Designing a minibinder against a bacterial mRNA interferase

The target is a bacterial mRNA interferase: MVIRSGSIYWVDFSPGKGSEPMGKRPGLVIQNDALNDSNINTVIMLAITSTLKFGELPGNIVLQKGEANMPRRCVINVSQIKSVDKKSIKENIGALSEKRMAEVYQGLRLVMNIPLIA

The starting minibinder is: MNYMELIEIEKIGDKKIFYFIREYKGEEYLVILELDKDNIVNIKVYSEDGELIHQEEIEFVEIEDEDKLKDDFLWIASDALEEVLKEREKQ

Backbone model:
Amino acid sequence: MVIRSGSIYWVDFSPGKGSEPMGKRPGLVIQNDALNDSNINTVIMLAITSTLKFGELPGNIVLQKGEANMPRRCVINVSQIKSVDKKSIKENIGALSEKRMAEVYQGLRLVMNIPLIA
Amino acid sequence: MNYMELIEIEKIGDKKIFYFIREYKGEEYLVILELDKDNIVNIKVYSEDGELIHQEEIEFVEIEDEDKLKDDFLWIASDALEEVLKEREKQ
């Protein structure tokens, strides 16, 4: 499977005891593709939640129903930055447009206090 | 049981009803997702003693693949219960 920045995947963030399949959550890849194609074992991702109140937090991005093949309105949580093992990344769900990724990057800058360069 | 489990799918008329359970700190929670013919999903979270502690209604895309629907609903049910549990712990 080819991992791409701006794409959303099912991710096993919380491997349970035993063989239960409950733990897959959507995650957005924000890691640069040069790193994704490298031998690095991890991928930097943002958690996606169906809890809509998080859309009220500054920097978070609300995805509409059907956007990027998501089944309902949901929120990209720019404060939930995760480094996950590539083996934990499962099926591709969809991908953000370039315009929406730009919004994600601005949200990350806000949360991480990264200044804009004039 | 530390993770949410789908225990039943029931079809009543034009509705599909998904029943999820999860044990958390010794208590068993029930999450019910009801999908109607207009792709509206009603989410209900019940405590072990049968109290309705959360209810939400959402718009959903049309999905024909039952396995995909199970994955989506497991994610949604998990998020709903986790948020409810966080709110109860703050009190």

Every structure and binding outcome here comes from prediction, and nothing has been measured.

Q: What does E83L, in the binder's helix, do to the starting design?

A: Predicted binding is about the same, so the starting design remains the parent sequence. Glu83 lies against target Thr51 and Lys53 and forms a salt bridge with the lysine. Leucine loses the bridge but touches both residues, suggesting that the charge is dispensable.

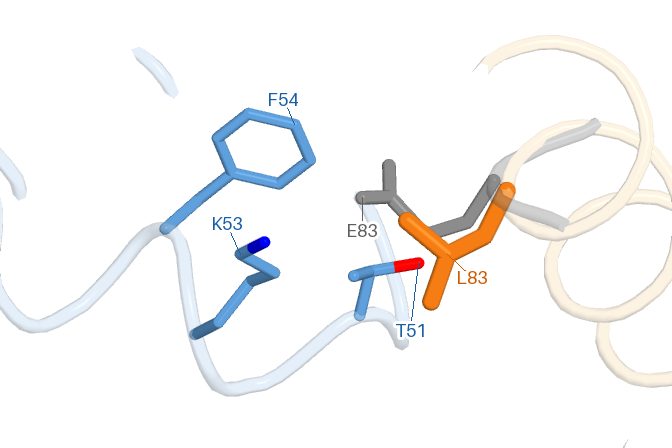
E83L, with the old side chain in gray, the new one in orange, and target Thr51, Lys53 and Phe54 in blue. The close-ups each come from a single predicted structure, whose polar contacts are dashed; a bond that most other predictions lack is treated as absent in the text.

Q: How does the helix mutation W75I fare?

A: Predicted binding is far weaker, and the mutation is dropped. Binder Trp75 nestles among target Trp10, Pro26, Ile48, Thr49, Ser50, Met70, Pro71 and Cys74. With isoleucine, the binder cannot be placed reliably. A small, branched side chain probably cannot fill this largely nonpolar pocket as the broad indole ring does.

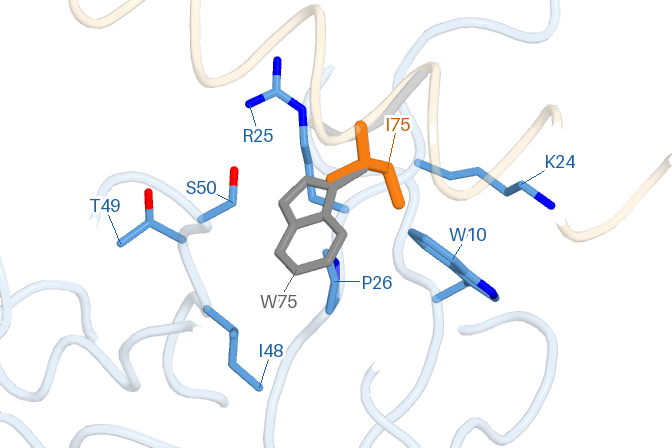
W75I laid onto the earlier design's pose, near target Trp10, Pro26 and Ile48.

Q: What follows from I58V, in the binder's fifth strand?

A: It is computed to be favorable and enters the parent sequence. Isoleucine and the shorter valine both rest against target Arg72, so the contacts do not explain the gain.

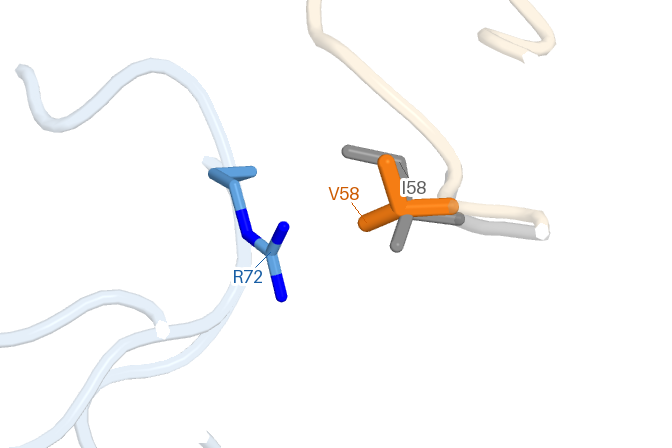
I58V beside target Arg72.

Q: What is the effect of Y3H, in a binder loop?

A: Predicted binding hardly changes, and Tyr3 stays. Tyrosine leans on target Pro21 and Met22, whereas histidine only grazes them. This contact seems to contribute little.

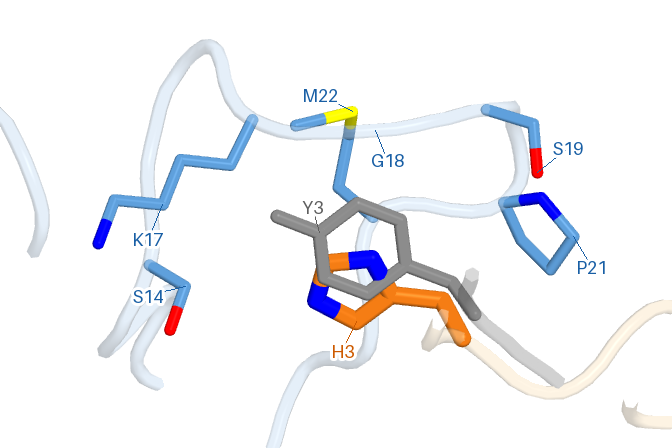
Y3H near target Pro21 and Met22.

Q: What happens when Y3P is combined with the helix mutations D71P and E87R?

A: The step is computed to be highly unfavorable and is discarded. Binder Pro3 loses contact with target Pro21 and Met22, and binder Arg87 loses the glutamate's salt bridge to target Lys53. Proline at binder position 71 still touches target Trp10 but lacks the aspartate's bridge to target Lys24. The bridge from binder Glu56 to target Arg72 also disappears. Lost charge pairs and a helix strained by proline are plausible causes that this step cannot separate.

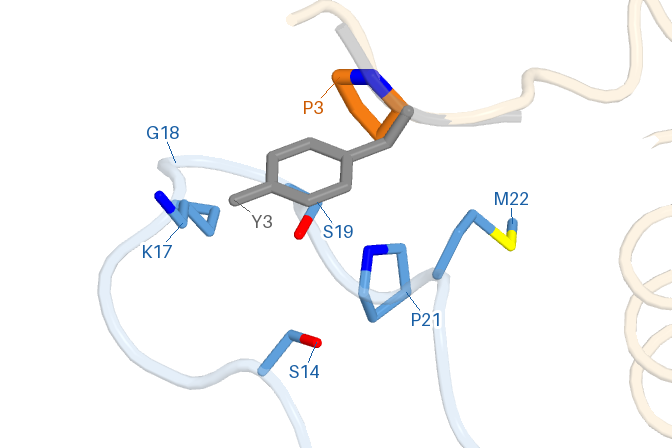
Y3P with target Ser19, Pro21 and Met22.

Q: How does the binder respond to F60Y, in its fifth strand?

A: Predicted binding is weaker, so Phe60 is retained. Phenylalanine contacts target Pro71 and Arg72, while tyrosine keeps only Pro71, and binder Glu56 loses its bridge to Arg72. The added hydroxyl may disturb how the arginine lies against this strand.

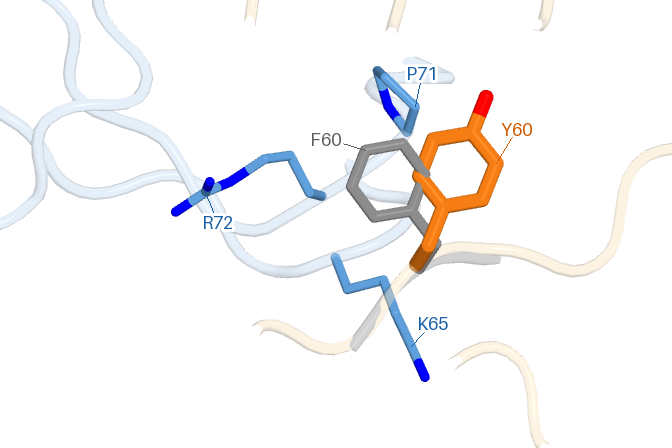
F60Y beside target Lys65, Pro71 and Arg72.

Q: What comes of shortening a helix side chain with E87D?

A: The mutation is computed to be neutral and is not kept. Binder Glu87 forms a salt bridge with target Lys53, which aspartate scarcely reaches. That bridge appears to matter little.

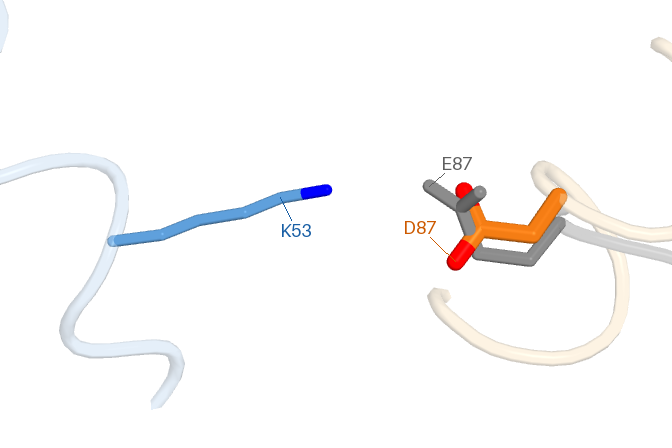
E87D near target Lys53.

Q: What do Y3R, F60V and the helix mutation I76H do together?

A: Predicted binding is weaker, leaving the parent sequence unchanged. Binder Arg3 keeps target Met22 but loses Pro21, and binder Val60 keeps target Arg72 but loses Pro71. Binder His76 touches target Arg72, as isoleucine does, and adds a hydrogen bond. That arginine gains a salt bridge to binder Asp72 while parting from binder Glu56 and Val58. Poorer coverage of the target's Pro71 and Arg72 may outweigh the new polar contacts, though no single mutation can be blamed.

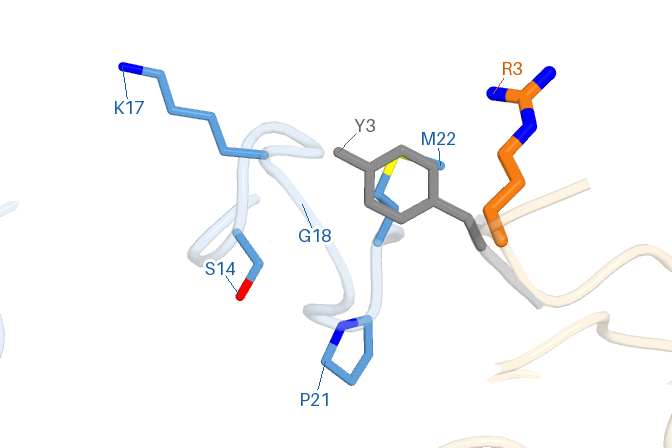
Y3R near target Pro21 and Met22.

Q: How does a step combining E56Y, in the fifth strand, with W75Y and E87Q turn out?

A: It is computed to be strongly unfavorable and is set aside. In the parent sequence, Glu56 and Glu87 pair with target Arg72 and Lys53, respectively, and Trp75 fills its pocket. The variant yields no dependable bound arrangement. The resemblance to W75I makes loss of the tryptophan a suspect, but the other mutations may contribute.

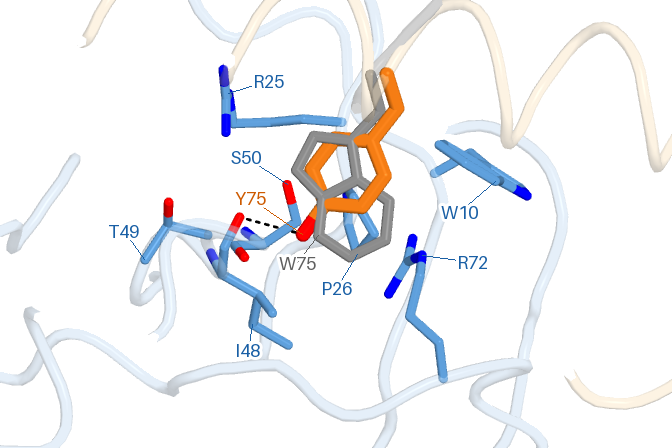
W75Y with target Trp10, Pro26, Ile48 and Arg72.

Q: What does D72W, in the binder's helix, do?

A: Predicted binding is stronger, and Trp72 joins the parent sequence. Aspartate touches only target Pro71, whereas tryptophan also reaches target Trp10, Pro26, Met70 and Ile93. Nearby, binder Trp75 gives up target Pro71 and gains a hydrogen bond to the backbone of target Ile48. The likely benefit is that a large ring covers nonpolar surface that a small, charged side chain leaves open.

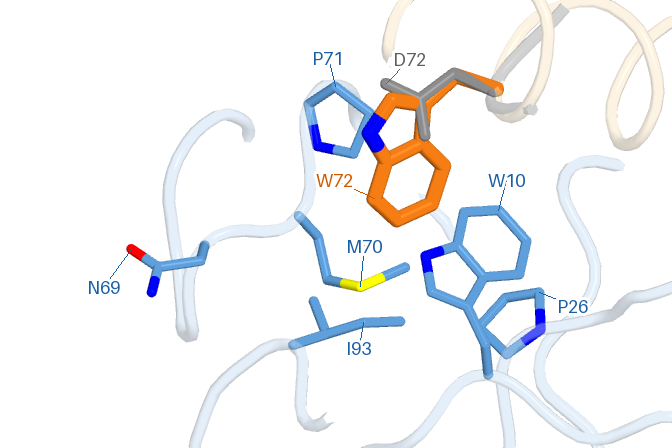
D72W among target Trp10, Pro26, Met70, Pro71 and Ile93.

Q: What results from V58I together with the loop mutations M1S and V61E?

A: Predicted binding stays about level, and none is adopted. Binder position 1 has no lasting target contact with either residue, and position 58 still meets target Arg72. Binder Glu61 preserves valine's contacts with target Lys65 and Pro71, including the backbone hydrogen bond to Pro71. It adds contact with target Gly66 and a salt bridge to Lys65, while binder Glu59 stops resting against that lysine. These gains might offset the reversal of I58V, but the effects are not separated.

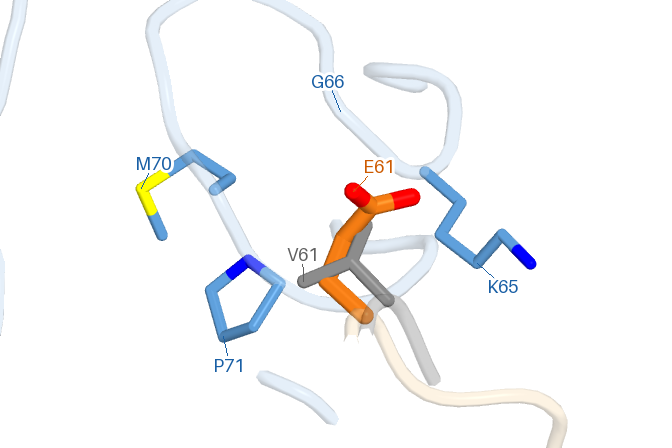
V61E beside target Lys65, Gly66 and Pro71.

Q: What happens when E83Y places a ring on the binder's helix?

A: The computed effect on binding is negligible, so Glu83 stays. Tyrosine touches target Thr51 and Lys53 and extends to Phe54, but Lys53 loses its bridges to binder positions 83 and 87. As with leucine, an uncharged contact seems an even trade.

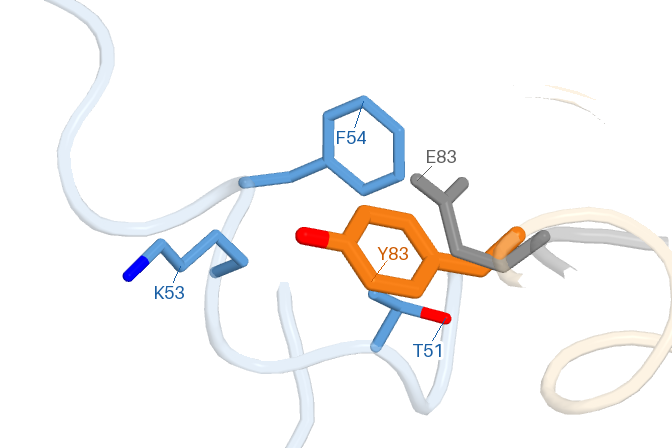
E83Y with target Thr51, Lys53 and Phe54.

Q: And if E83Y comes with M1S and I76S?

A: This step is computed to be favorable, and all three mutations pass into the parent sequence. Binder Ser1 does not engage the target. Binder Tyr83 lies against target Thr51 and Lys53, again at the expense of the lysine's salt bridges. Binder Ser76 replaces isoleucine's nonpolar contact with a hydrogen bond to target Arg72. Binder Trp75 now also touches that arginine, and binder Ile63 reaches target Pro71. A small polar residue at position 76 may allow a closer fit, but I76S is not tested alone, so the gain belongs to the combination.

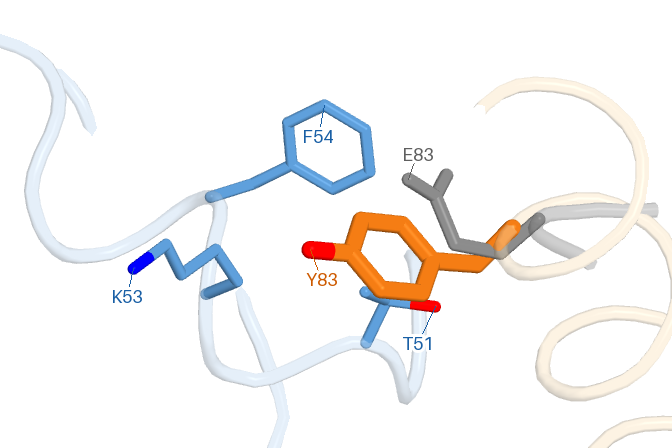
E83Y near target Thr51, Lys53 and Phe54.

Q: How does Y83L compare with this parent sequence?

A: Predicted binding is similar, and Tyr83 remains. Both side chains contact target Thr51 and Lys53, so a ring appears unnecessary. Binder Arg22 and Tyr24 gain hydrogen bonds to the backbone of target Ser19, without evident benefit.

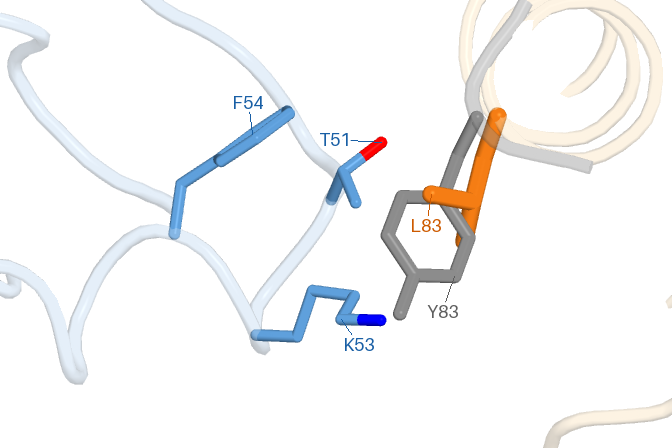
Y83L beside target Thr51, Lys53 and Phe54.

Q: What is the result of V61Y with the helix mutations L74V and S78K?

A: The combination is computed to be unfavorable and is rejected. Binder Tyr61 keeps valine's contacts, spreads to target Gly66, Asn69 and Met70, and hydrogen bonds to the Asn69 backbone. Binder Val74 meets target Met22, where leucine has no consistent contact. However, binder Ser78 only brushes target Arg25, and lysine puts a positive charge close to it. Repulsion could outweigh the added contacts, although this step does not isolate it.

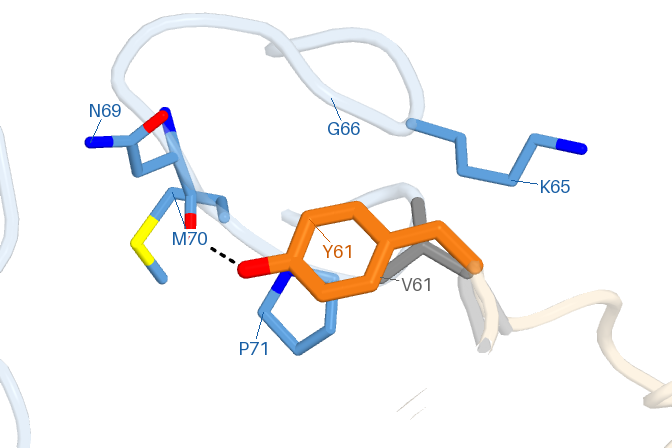
V61Y with target Lys65, Gly66, Asn69, Met70 and Pro71.

Q: What does the loop mutation Y3L do?

A: It leaves predicted binding essentially unchanged and is not carried forward. Leucine and tyrosine both touch target Met22. Together with Y3H, this suggests a tolerant position.

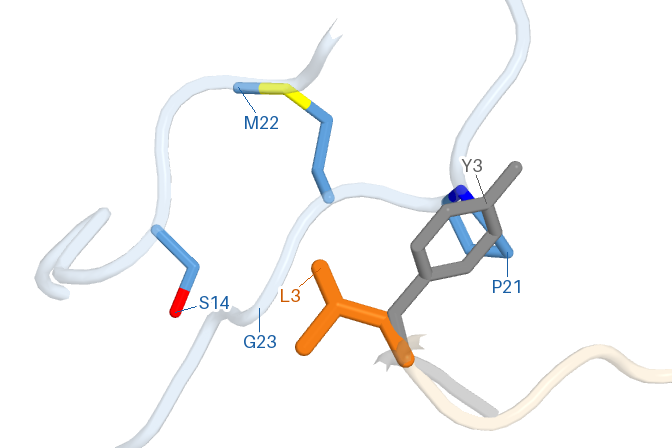
Y3L near target Pro21 and Met22.

Q: How does L6F, in the binder's first strand, fare?

A: It is computed to be neutral, and Leu6 stays. Neither side chain has a persistent target contact. The bridge between binder Glu56 and target Arg72 disappears, which suggests that its loss alone does not explain the earlier setbacks.

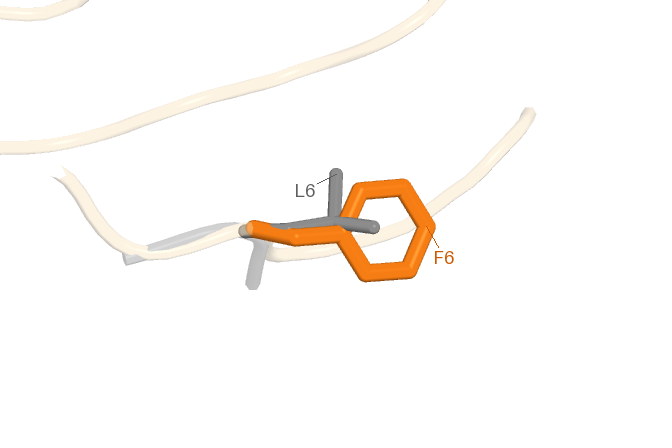
L6F, with no target residue close enough to be drawn.

Q: What happens when L6Y accompanies the helix mutations S76N and E82P?

A: Predicted binding is weaker, so the parent sequence stands. Binder position 6 still does not engage the target. Binder Asn76 keeps serine's hydrogen bond to target Arg72 and adds another to target Ser50. Binder Pro82 loses the glutamate's salt bridge to target Arg25, and binder Ile63 leaves target Pro71. Proline also lacks the backbone NH that a helix uses for hydrogen bonding, so E82P is a plausible but unproven cause.

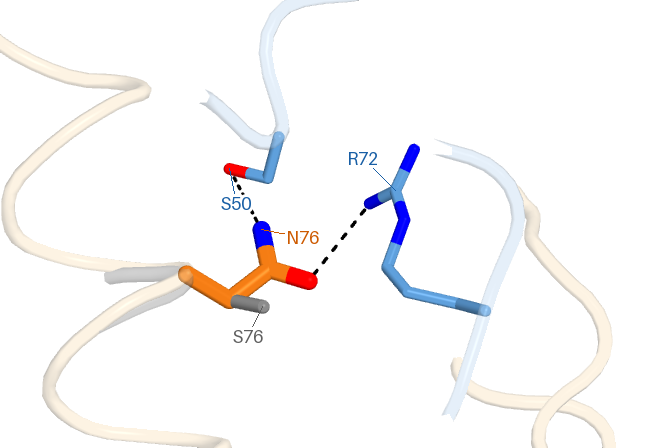
S76N beside target Ser50 and Arg72.

The best design overall carries M1S, I58V, D72W, I76S and E83Y. Its interface is modelled with confidence, and its predicted binding is far stronger than that of the starting design.

Its sequence is: SNYMELIEIEKIGDKKIFYFIREYKGEEYLVILELDKDNIVNIKVYSEDGELIHQEEVEFVEIEDEDKLKDWFLWSASDALEYVLKEREKQ

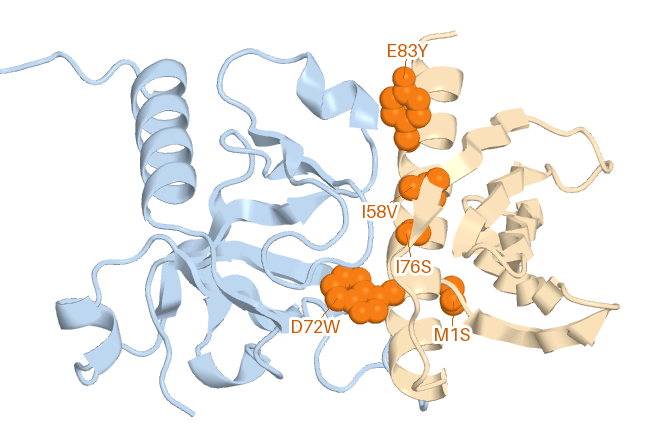
The final complex, with the target in pale blue, the binder in pale orange, and side chains that differ from the start as orange spheres.

The predictions favor a binder whose helix presents large aromatic side chains to the target's nonpolar surface around Trp10, Pro26, Ile48 and Met70. Binder Trp75 appears to be the anchor, and Trp72 extends the coverage to target Ile93. Along the target's Pro71 and Arg72 loop, the favored binder residues are a compact valine at 58 and phenylalanine at 60, with a backbone hydrogen bond from position 61. A small, polar Ser76 belongs to a favorable combination.

Acidic binder residues meet the surrounding positive charges: Glu56 pairs with target Arg72, Glu59 with target Lys65, Asp71 with target Lys24, and Asp79 and Glu82 with target Arg25. Binder Asp79 also hydrogen bonds to target Thr49 and Ser50. None of these acids is mutated alone, so their individual worth is uncertain. Binder positions 3, 6, 83 and 87 tolerate the single mutations tried.

The predictions argue against replacing binder Trp75 or adding a hydroxyl to Phe60. Less directly, through combined mutations, they also discourage proline in the binding helix and a positive charge next to target Arg25.